Biochemist: Our target is a DUF2007 domain-containing protein from Bacteroidota, possibly just one domain, and our binder is a nanobody.

Target: MSETTRIYTGPTLIAKGLVARLNEIGISPIERNDHDSSLKAGFTMSIANQTMIFIRKDEMEKAKSTIDEFLVEIGE

Starting nanobody: QLQLVESGGGLVQAGGSMRLSCAASGSIRNKAMGWHRQAPGKQRELVAAIFDDDTYYDDSVKGRFTISRDNTKNTVYLQMNSLKVEDTAVYYCARLSGSVNGVLYWGQGTQVTVSS

Backbone model:
């Protein structure tokens, strides 16, 4: 079934790390780069480089521990 | 909490090179790390970031600066080549947030001064 769910939204640099971890367990997630105007403040990363990550709902049971561990490790 | 201590700054002539180090008090494995800089009278800006083997660079430093890390030493590096007077700033190591555009922890900063 092709119904999907979004599992992460954040900087593209970090989103690539989640994709790599999901690929290691045989999941090929869908990536959408939804850019906005960047903030160039010295306290933030640019949000123009945001990426959303989606997986199929039937992949969630296999992916859940990988996603949960990832979010803990990046401080989320 | 993760404490970050920068070192390696100083005075360098334009065209020269310098390497900054950032020692973390704990593991940086699986954490997004970055370097920011703040020039006099300006806001602090992101210069480079690293997560896993992937990197980001501001356009003003691409091709001249290289961010790297050594997870066994819990250390992040910034190699700065072909330095320009415009690179003069306090450089801050940072632990970056993974879900918001922000910084979780800052270092104290190290001064880099590029003389012509």
């Amino acid at each position: 079934m092709s119904e999907t769910t979004r599992i992460y939204t954040g900087p593209t640099l970090i989103a690539k790390g989640l994709v790599a971890r999901l690929n290691e367990i045989g999941i090929s997630p869908i990536e959408r780069n939804d850019h906005d105007s960047s903030l160039k403040a010295g306290f933030t990363m640019s949000i123009a480089n945001q990426t959303m990550i989606f997986i199929r709902k039937d992949e969630m049971e296999k992916a859940k521990s990988t996603i949960d561990e990832f979010l803990v490790e990046i401080g989320e | 909490q993760l404490q970050l201590v920068e070192s390696g700054g100083g005075l360098v002539q334009a065209g020269g090179s310098m390497r900054l180090s950032c020692a973390a008090s704990g593991s940086i494995r699986n954490k997004a790390m970055g370097w920011h800089r703040q020039a006099p009278g300006k806001q602090r800006e992101l210069v480079a970031a690293i997560f896993d083997d992937d990197t980001y660079y501001d356009d003003s430093v691409k091709g001249r600066f290289t961010i790297s890390r050594d997870n066994t030493k819990n250390t992040v590096y910034l190699q700065m080549n072909s330095l320009k007077v415009e690179d003069t700033a306090v450089y801050y190591c940072a632990r970056l947030s993974g879900s918001v555009n922000g910084v979780l922890y800052w270092g104290q900063g190290t001064q880099v001064t590029v003389s012509s």

Where do they meet?

Structural biologist: Around the target's helical Leu13, Ile14, Arg21, Phe70, Glu73 and Ile74, and a loop bearing Ser46 and Ile47. Numbering is sequential along each chain, without an antibody scheme. Nothing here has been made or tested; structures and binding effects are all predictions.

Biochemist: The first step changes the binder's Asn30 to Gly, Asn101 to Thr and Gly102 to Tyr. Asn30 hydrogen-bonds to target Arg21 and Glu73, Asn101 to the target's Ser46 backbone, and Gly102 has no lasting contact. Can these edits be regarded as beneficial?

Structural biologist: No, they are predicted to be very detrimental. No reliable binding arrangement emerges. Losing those hydrogen bonds may matter, but no edit can be singled out.

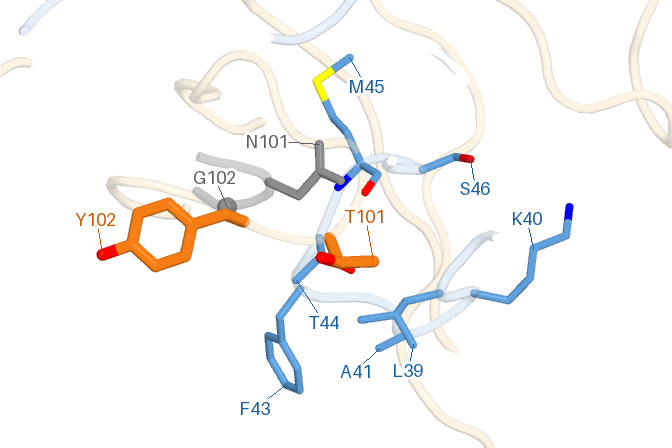
Asn101 to Thr and Gly102 to Tyr, overlaid on the earlier pose, with old side chains gray, new ones orange and target residues, including Phe43 to Ser46, blue. These views use one predicted model apiece and draw its polar contacts as dashes; the text goes by what most predictions agree on, which may be fewer bonds.

Biochemist: Is Asp54 to Phe, Val100 to Leu and Gly102 to Glu an upgrade or a downgrade? Asp54 grazes target Leu13 and Lys16; the others have no steady partners.

Structural biologist: A large predicted upgrade, and it becomes the working design. Phe54 rests against target Lys16 and Gly17, Leu100 against Pro11, Leu13, Ile14 and Ile47, and Glu102 stays free. The binder shifts, gaining contact with the target's Ser46 loop but losing hydrogen bonds to its Tyr8 and Ile74. Burying more nonpolar surface probably outweighs those losses.

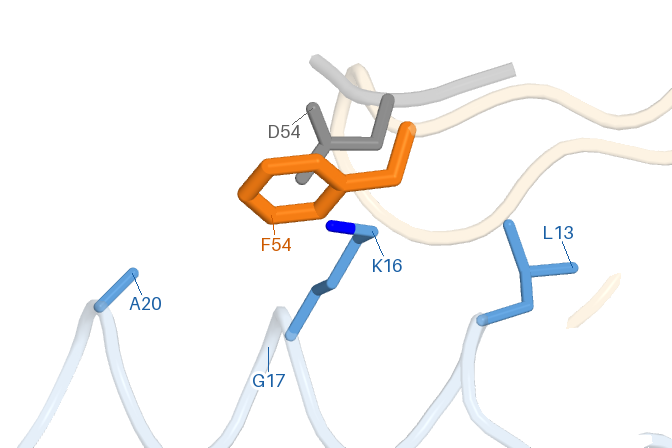
Asp54 to Phe beside target Leu13, Lys16, Gly17 and Ala20.

Biochemist: How would Asn30 to Val, Ile50 to Leu and Phe54 to Thr change the interaction? On the target, Asn30 bonds to Arg21 and Glu73, Ile50 brushes Leu13, and Phe54 covers Lys16 and Gly17.

Structural biologist: It would be expected to weaken greatly. The pose moves, Val30 makes no hydrogen bonds, Leu50 remains marginal, and Thr54 meets target Leu13 and Lys16. Both the missing amide and the missing ring could contribute.

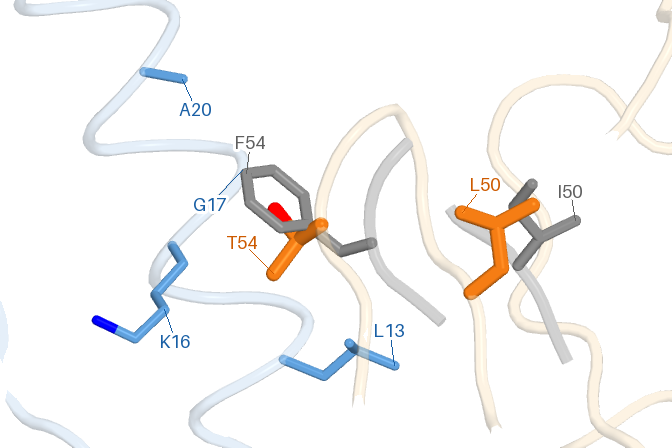
Phe54 to Thr and Ile50 to Leu near target Leu13, Lys16 and Gly17.

Biochemist: Are Ala49 to Tyr, Phe51 to Glu and Tyr56 to Ile likely to be harmful? Ala49 skims target Leu13 and Ile47, Phe51 nestles among Leu13, Ile14, Gly17, Phe70 and Ile74, and Tyr56 lies on Ser46 and Ile47.

Structural biologist: Yes, very harmful by prediction, leaving no credible pose. Putting a charge into Phe51's greasy pocket is a plausible cause, though the other edits may share the blame.

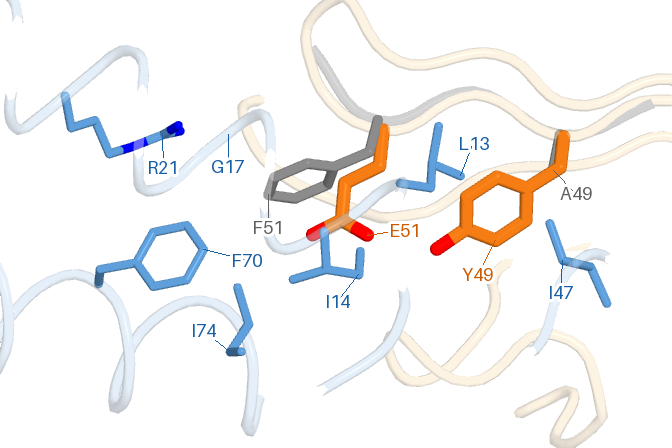
Phe51 to Glu and Ala49 to Tyr on the earlier pose, near target Leu13, Ile47 and Phe70.

Biochemist: Leu100 contacts target Pro11, Leu13, Ile14 and Ile47. Can Leu100 to Phe alone be considered beneficial?

Structural biologist: No, it is computed to be strongly detrimental. Yet Phe100 keeps those partners and adds target Met45 and a backbone hydrogen bond to Thr44, so the contacts don't explain the loss. Perhaps a rigid ring fits less comfortably than a branched chain.

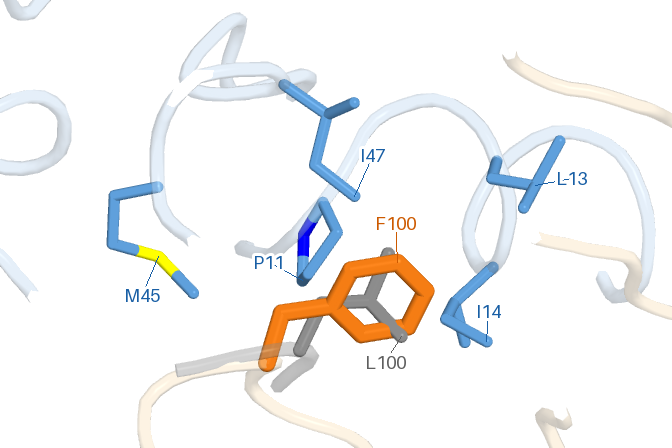
Leu100 to Phe near target Pro11, Met45 and Ile47, with the old binder overlaid on the new pose.

Biochemist: Tyr56 lies against target Ser46 and Ile47. Is Tyr56 to Trp an upgrade or a downgrade?

Structural biologist: A predicted upgrade, carried into the working design. Trp56 has the same partners; its broader ring may cover that loop more fully.

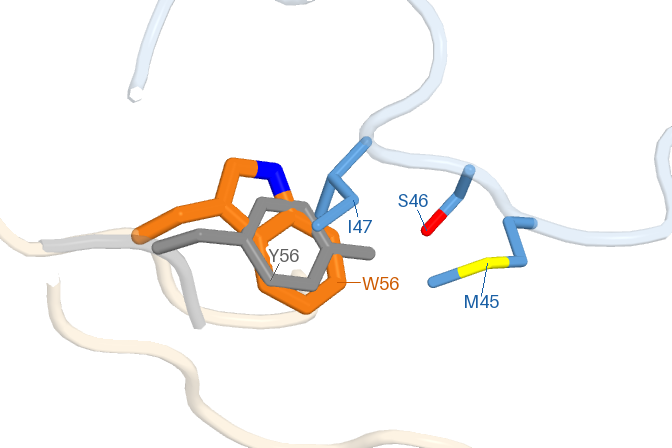
Tyr56 to Trp beside target Met45, Ser46 and Ile47.

Biochemist: How would Trp56 to Asn, against that same loop, change the interaction?

Structural biologist: It would weaken it, as modelled. Asn56 hydrogen-bonds to the target's Ser46 backbone and still touches Ile47, but binder Leu100 loses that isoleucine. Apparently the new polar contact cannot repay the lost aromatic surface.

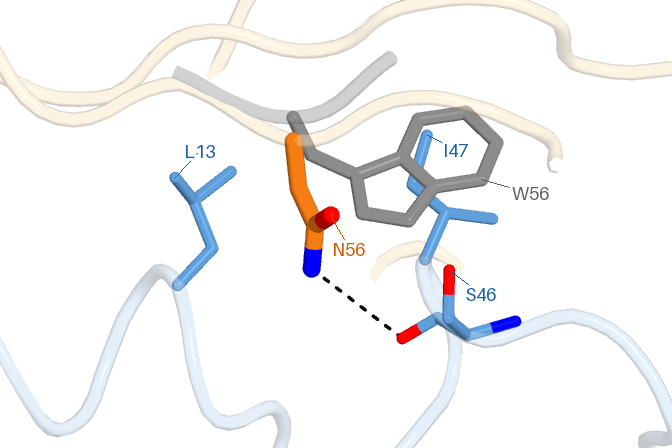
Trp56 to Asn beside target Leu13, Ser46 and Ile47.

Biochemist: Are Ala32 to Val, Asp52 to Leu and Trp56 to Tyr likely to hurt? Ala32 grazes target Ile14, Asp52 forms a salt bridge with Arg21, and Trp56 covers the loop.

Structural biologist: Yes, the predicted harm is large. Val32 adds little, Leu52 cannot form the bridge, and Tyr56 leaves the loop. Binder Asn30 also loses target Arg21, so leaving that arginine unpartnered is probably part of the cost.

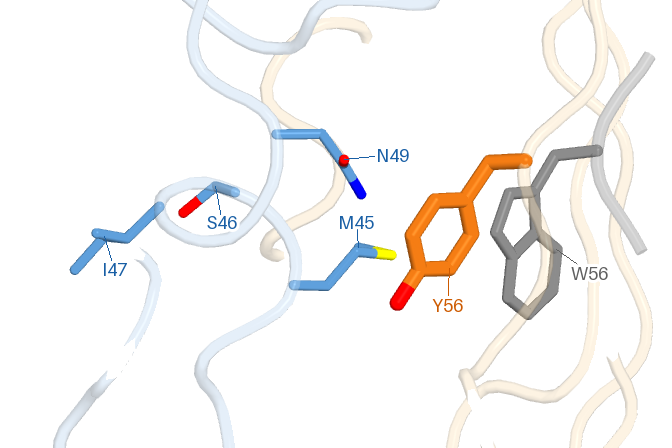
Trp56 to Tyr near target Met45, Ser46, Ile47 and Asn49.

Biochemist: Can Asn30 to Lys, Phe54 to Gln and Thr55 to Ile be called beneficial? Asn30 engages target Arg21 and Glu73, Phe54 spans Lys16, Gly17 and Ala20, and Thr55 hardly reaches Leu13.

Structural biologist: No, they are predicted to be detrimental. Lys30 pairs with target Glu73 but sits near positive Arg21. Gln54 meets target Leu13 and Lys16, giving up Gly17 and Ala20, and Ile55 stays peripheral. Poorer coverage of the helix may be responsible.

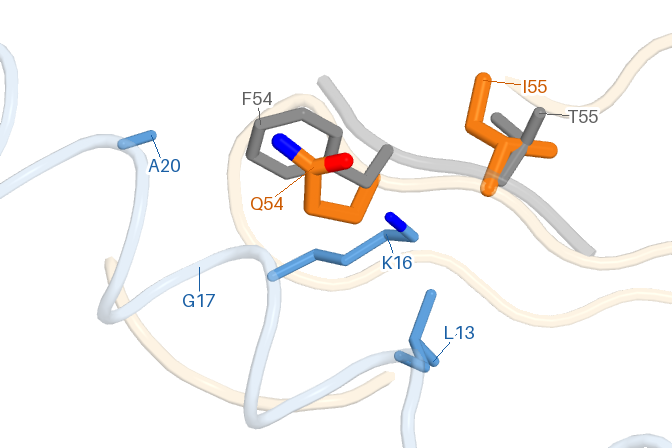
Phe54 to Gln and Thr55 to Ile near target Leu13, Lys16 and Ala20.

Biochemist: Phe51 fills the pocket between the target's helices. Is Phe51 to Ser an upgrade or a downgrade?

Structural biologist: A severe computed downgrade, with no convincing placement. This lone edit suggests that the interface depends on burying that ring, which a small polar serine cannot replace.

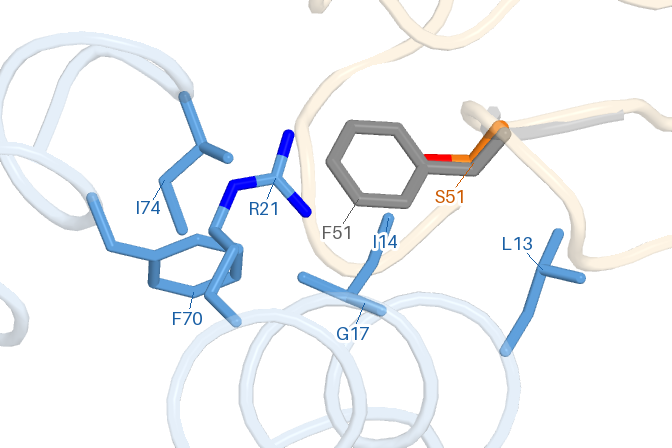
Phe51 to Ser on the earlier pose, among target Leu13, Ile14, Phe70 and Ile74.

Biochemist: How would Ile50 to Val, Phe51 to Leu and Ser99 to Tyr affect binding? Phe51 occupies that pocket, while Ile50 brushes target Leu13, and Ser99 brushes Pro11 and Glu76.

Structural biologist: They would sharply weaken predicted binding, and the pose becomes uncertain. Hydrophobicity alone may not suffice at position 51, although the accompanying edits cloud that reading.

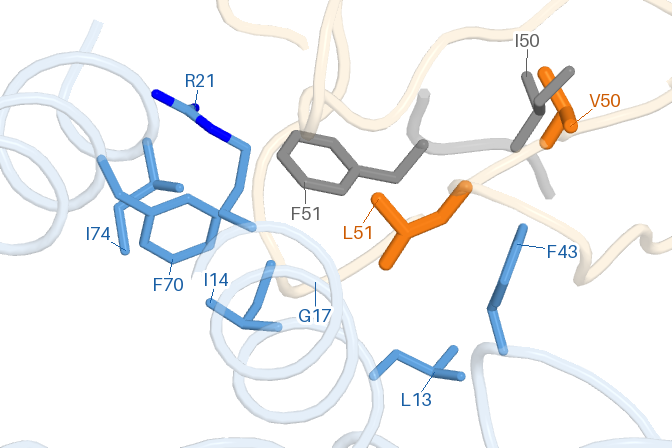
Phe51 to Leu and Ile50 to Val near target Leu13, Ile14 and Phe70.

Biochemist: Asp58 has no regular target partner. Is Asp58 to Glu likely to be harmful?

Structural biologist: No, it is predicted to be neutral, and the working design keeps Asp58. Binder Asp59 now touches target Thr44, but Glu58 stays unengaged with the same charge, presumably why little changes.

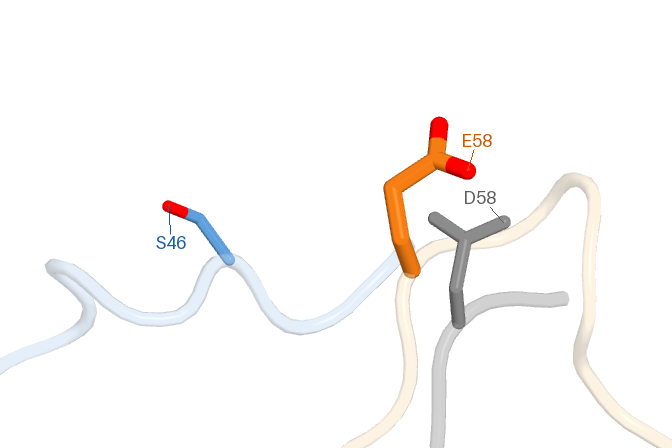
Asp58 to Glu with target Ser46.

Biochemist: Can Ala49 to Val, Gly98 to Phe and Leu100 to Phe be regarded as beneficial? Ala49 skims target Leu13 and Ile47, Gly98 lightly borders residues including Ile14 and Ile74, and Leu100 fills its nonpolar patch.

Structural biologist: No, they are modelled as highly detrimental, without a dependable pose. Phe100 is already costly alone, so this says little about the other two.

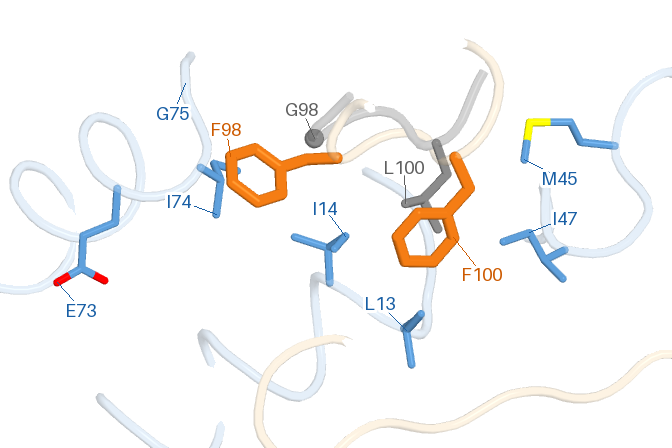
Gly98 to Phe and Leu100 to Phe on the earlier pose, near target Ile14, Ile47 and Ile74.

Biochemist: Take Asn30 to His, Ala32 to Leu and Trp56 to Tyr. Asn30 bonds to target Arg21, Ala32 grazes Ile14, and Trp56 covers Ser46 and Ile47. Upgrade or downgrade?

Structural biologist: A predicted downgrade. Leu32 gains target Pro11, Leu13 and Ile14, but the binder shifts: Tyr56 leaves the loop, and neither His30 nor Asp52 holds target Arg21. The new packing seems not to compensate.

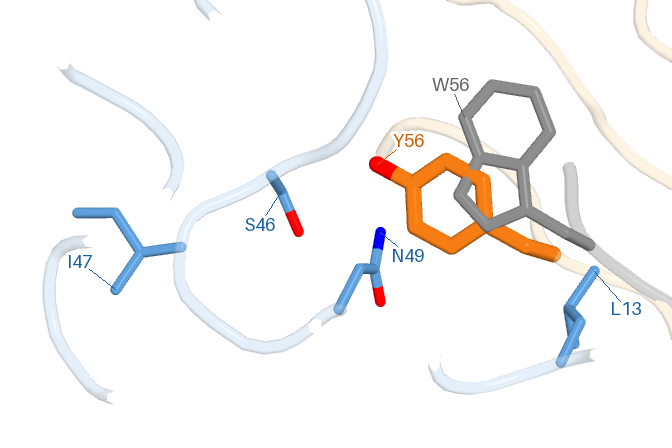
Trp56 to Tyr near target Leu13, Ser46, Ile47 and Asn49.

Biochemist: How would Asn30 to Arg, Asp58 to Lys and Gly98 to Phe change the interaction? Asn30 engages target Arg21 and Glu73, Asp58 is free, and Gly98 makes only glancing contacts.

Structural biologist: By prediction, they likely wouldn't change it, and they aren't kept. Arg30 forms a salt bridge with target Glu73 but approaches Arg21, and Lys58 stays free. Phe98 meets target Ile14 and Ile74, while binder Phe51 loses Ile74. Gains and losses may cancel.

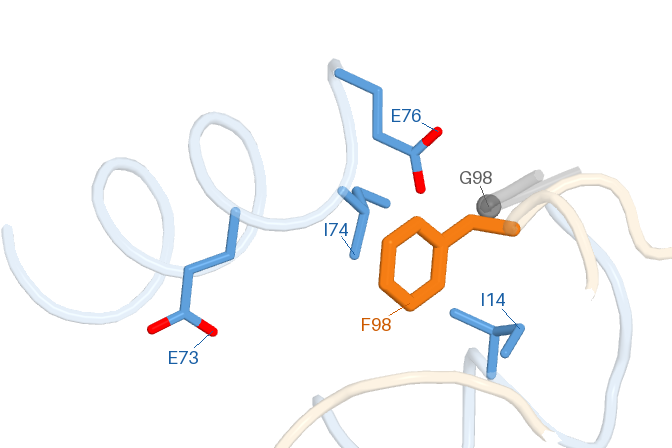
Gly98 to Phe near target Ile14, Glu73, Ile74 and Glu76.

Biochemist: Are Asp52 to Glu, Thr55 to Leu and Leu100 to Trp likely to be harmful? Asp52 pairs with target Arg21, Thr55 brushes Leu13, and Leu100 sits among Pro11, Leu13, Ile14 and Ile47.

Structural biologist: Yes, they are expected to be very harmful, and no trustworthy pose results. Tryptophan may be too bulky at position 100, echoing phenylalanine, though its effect isn't isolated.

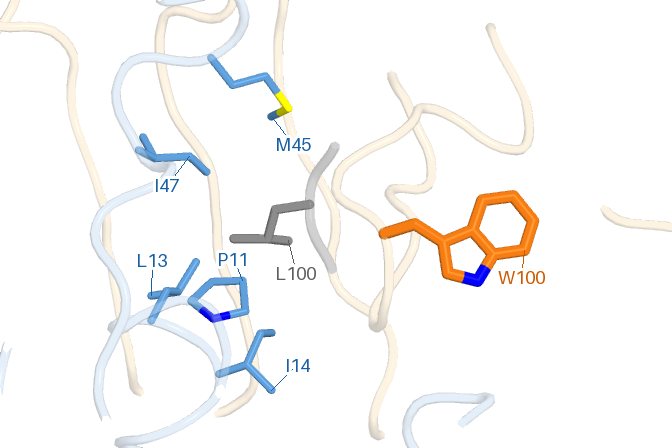
Leu100 to Trp on the earlier pose, near target Pro11, Leu13, Ile14 and Ile47.

Biochemist: Which design is best overall?

Structural biologist: The one carrying Asp54 to Phe, Tyr56 to Trp, Val100 to Leu and Gly102 to Glu. It has a confidently modelled interface and far better predicted binding than the start.

Final nanobody: QLQLVESGGGLVQAGGSMRLSCAASGSIRNKAMGWHRQAPGKQRELVAAIFDDFTWYDDSVKGRFTISRDNTKNTVYLQMNSLKVEDTAVYYCARLSGSLNEVLYWGQGTQVTVSS

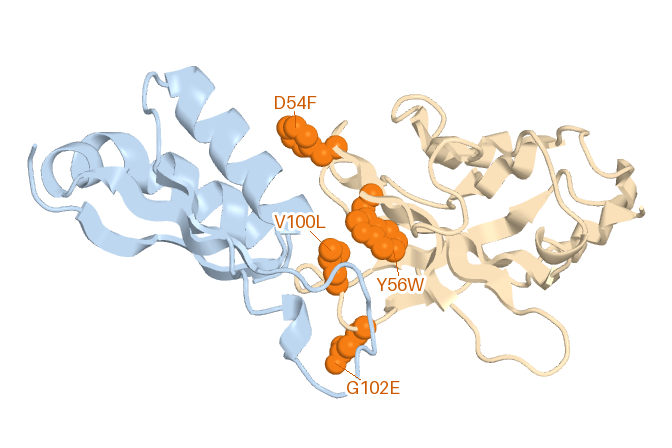
The final complex, with the target pale blue, the binder pale orange and the changed side chains as orange spheres.

Biochemist: So what does this target want from a binder?

Structural biologist: The predictions favor well-fitted hydrophobic side chains. In CDR2, that means Phe51 between the target's helices, Trp56 on its Ser46 and Ile47, and probably Phe54 over its Lys16, Gly17 and Ala20. In CDR3, it means Leu100 on the patch around target Leu13 and Ile14. At the polar edge, they favor Asp52 paired with target Arg21 and a hydrogen-bonding residue such as Asn30, though that evidence comes from combined edits. Binder position 58 appears tolerant. They disfavor small polar residues at 51 or 56, aromatic rings at 100, and new contacts won at the expense of these anchors.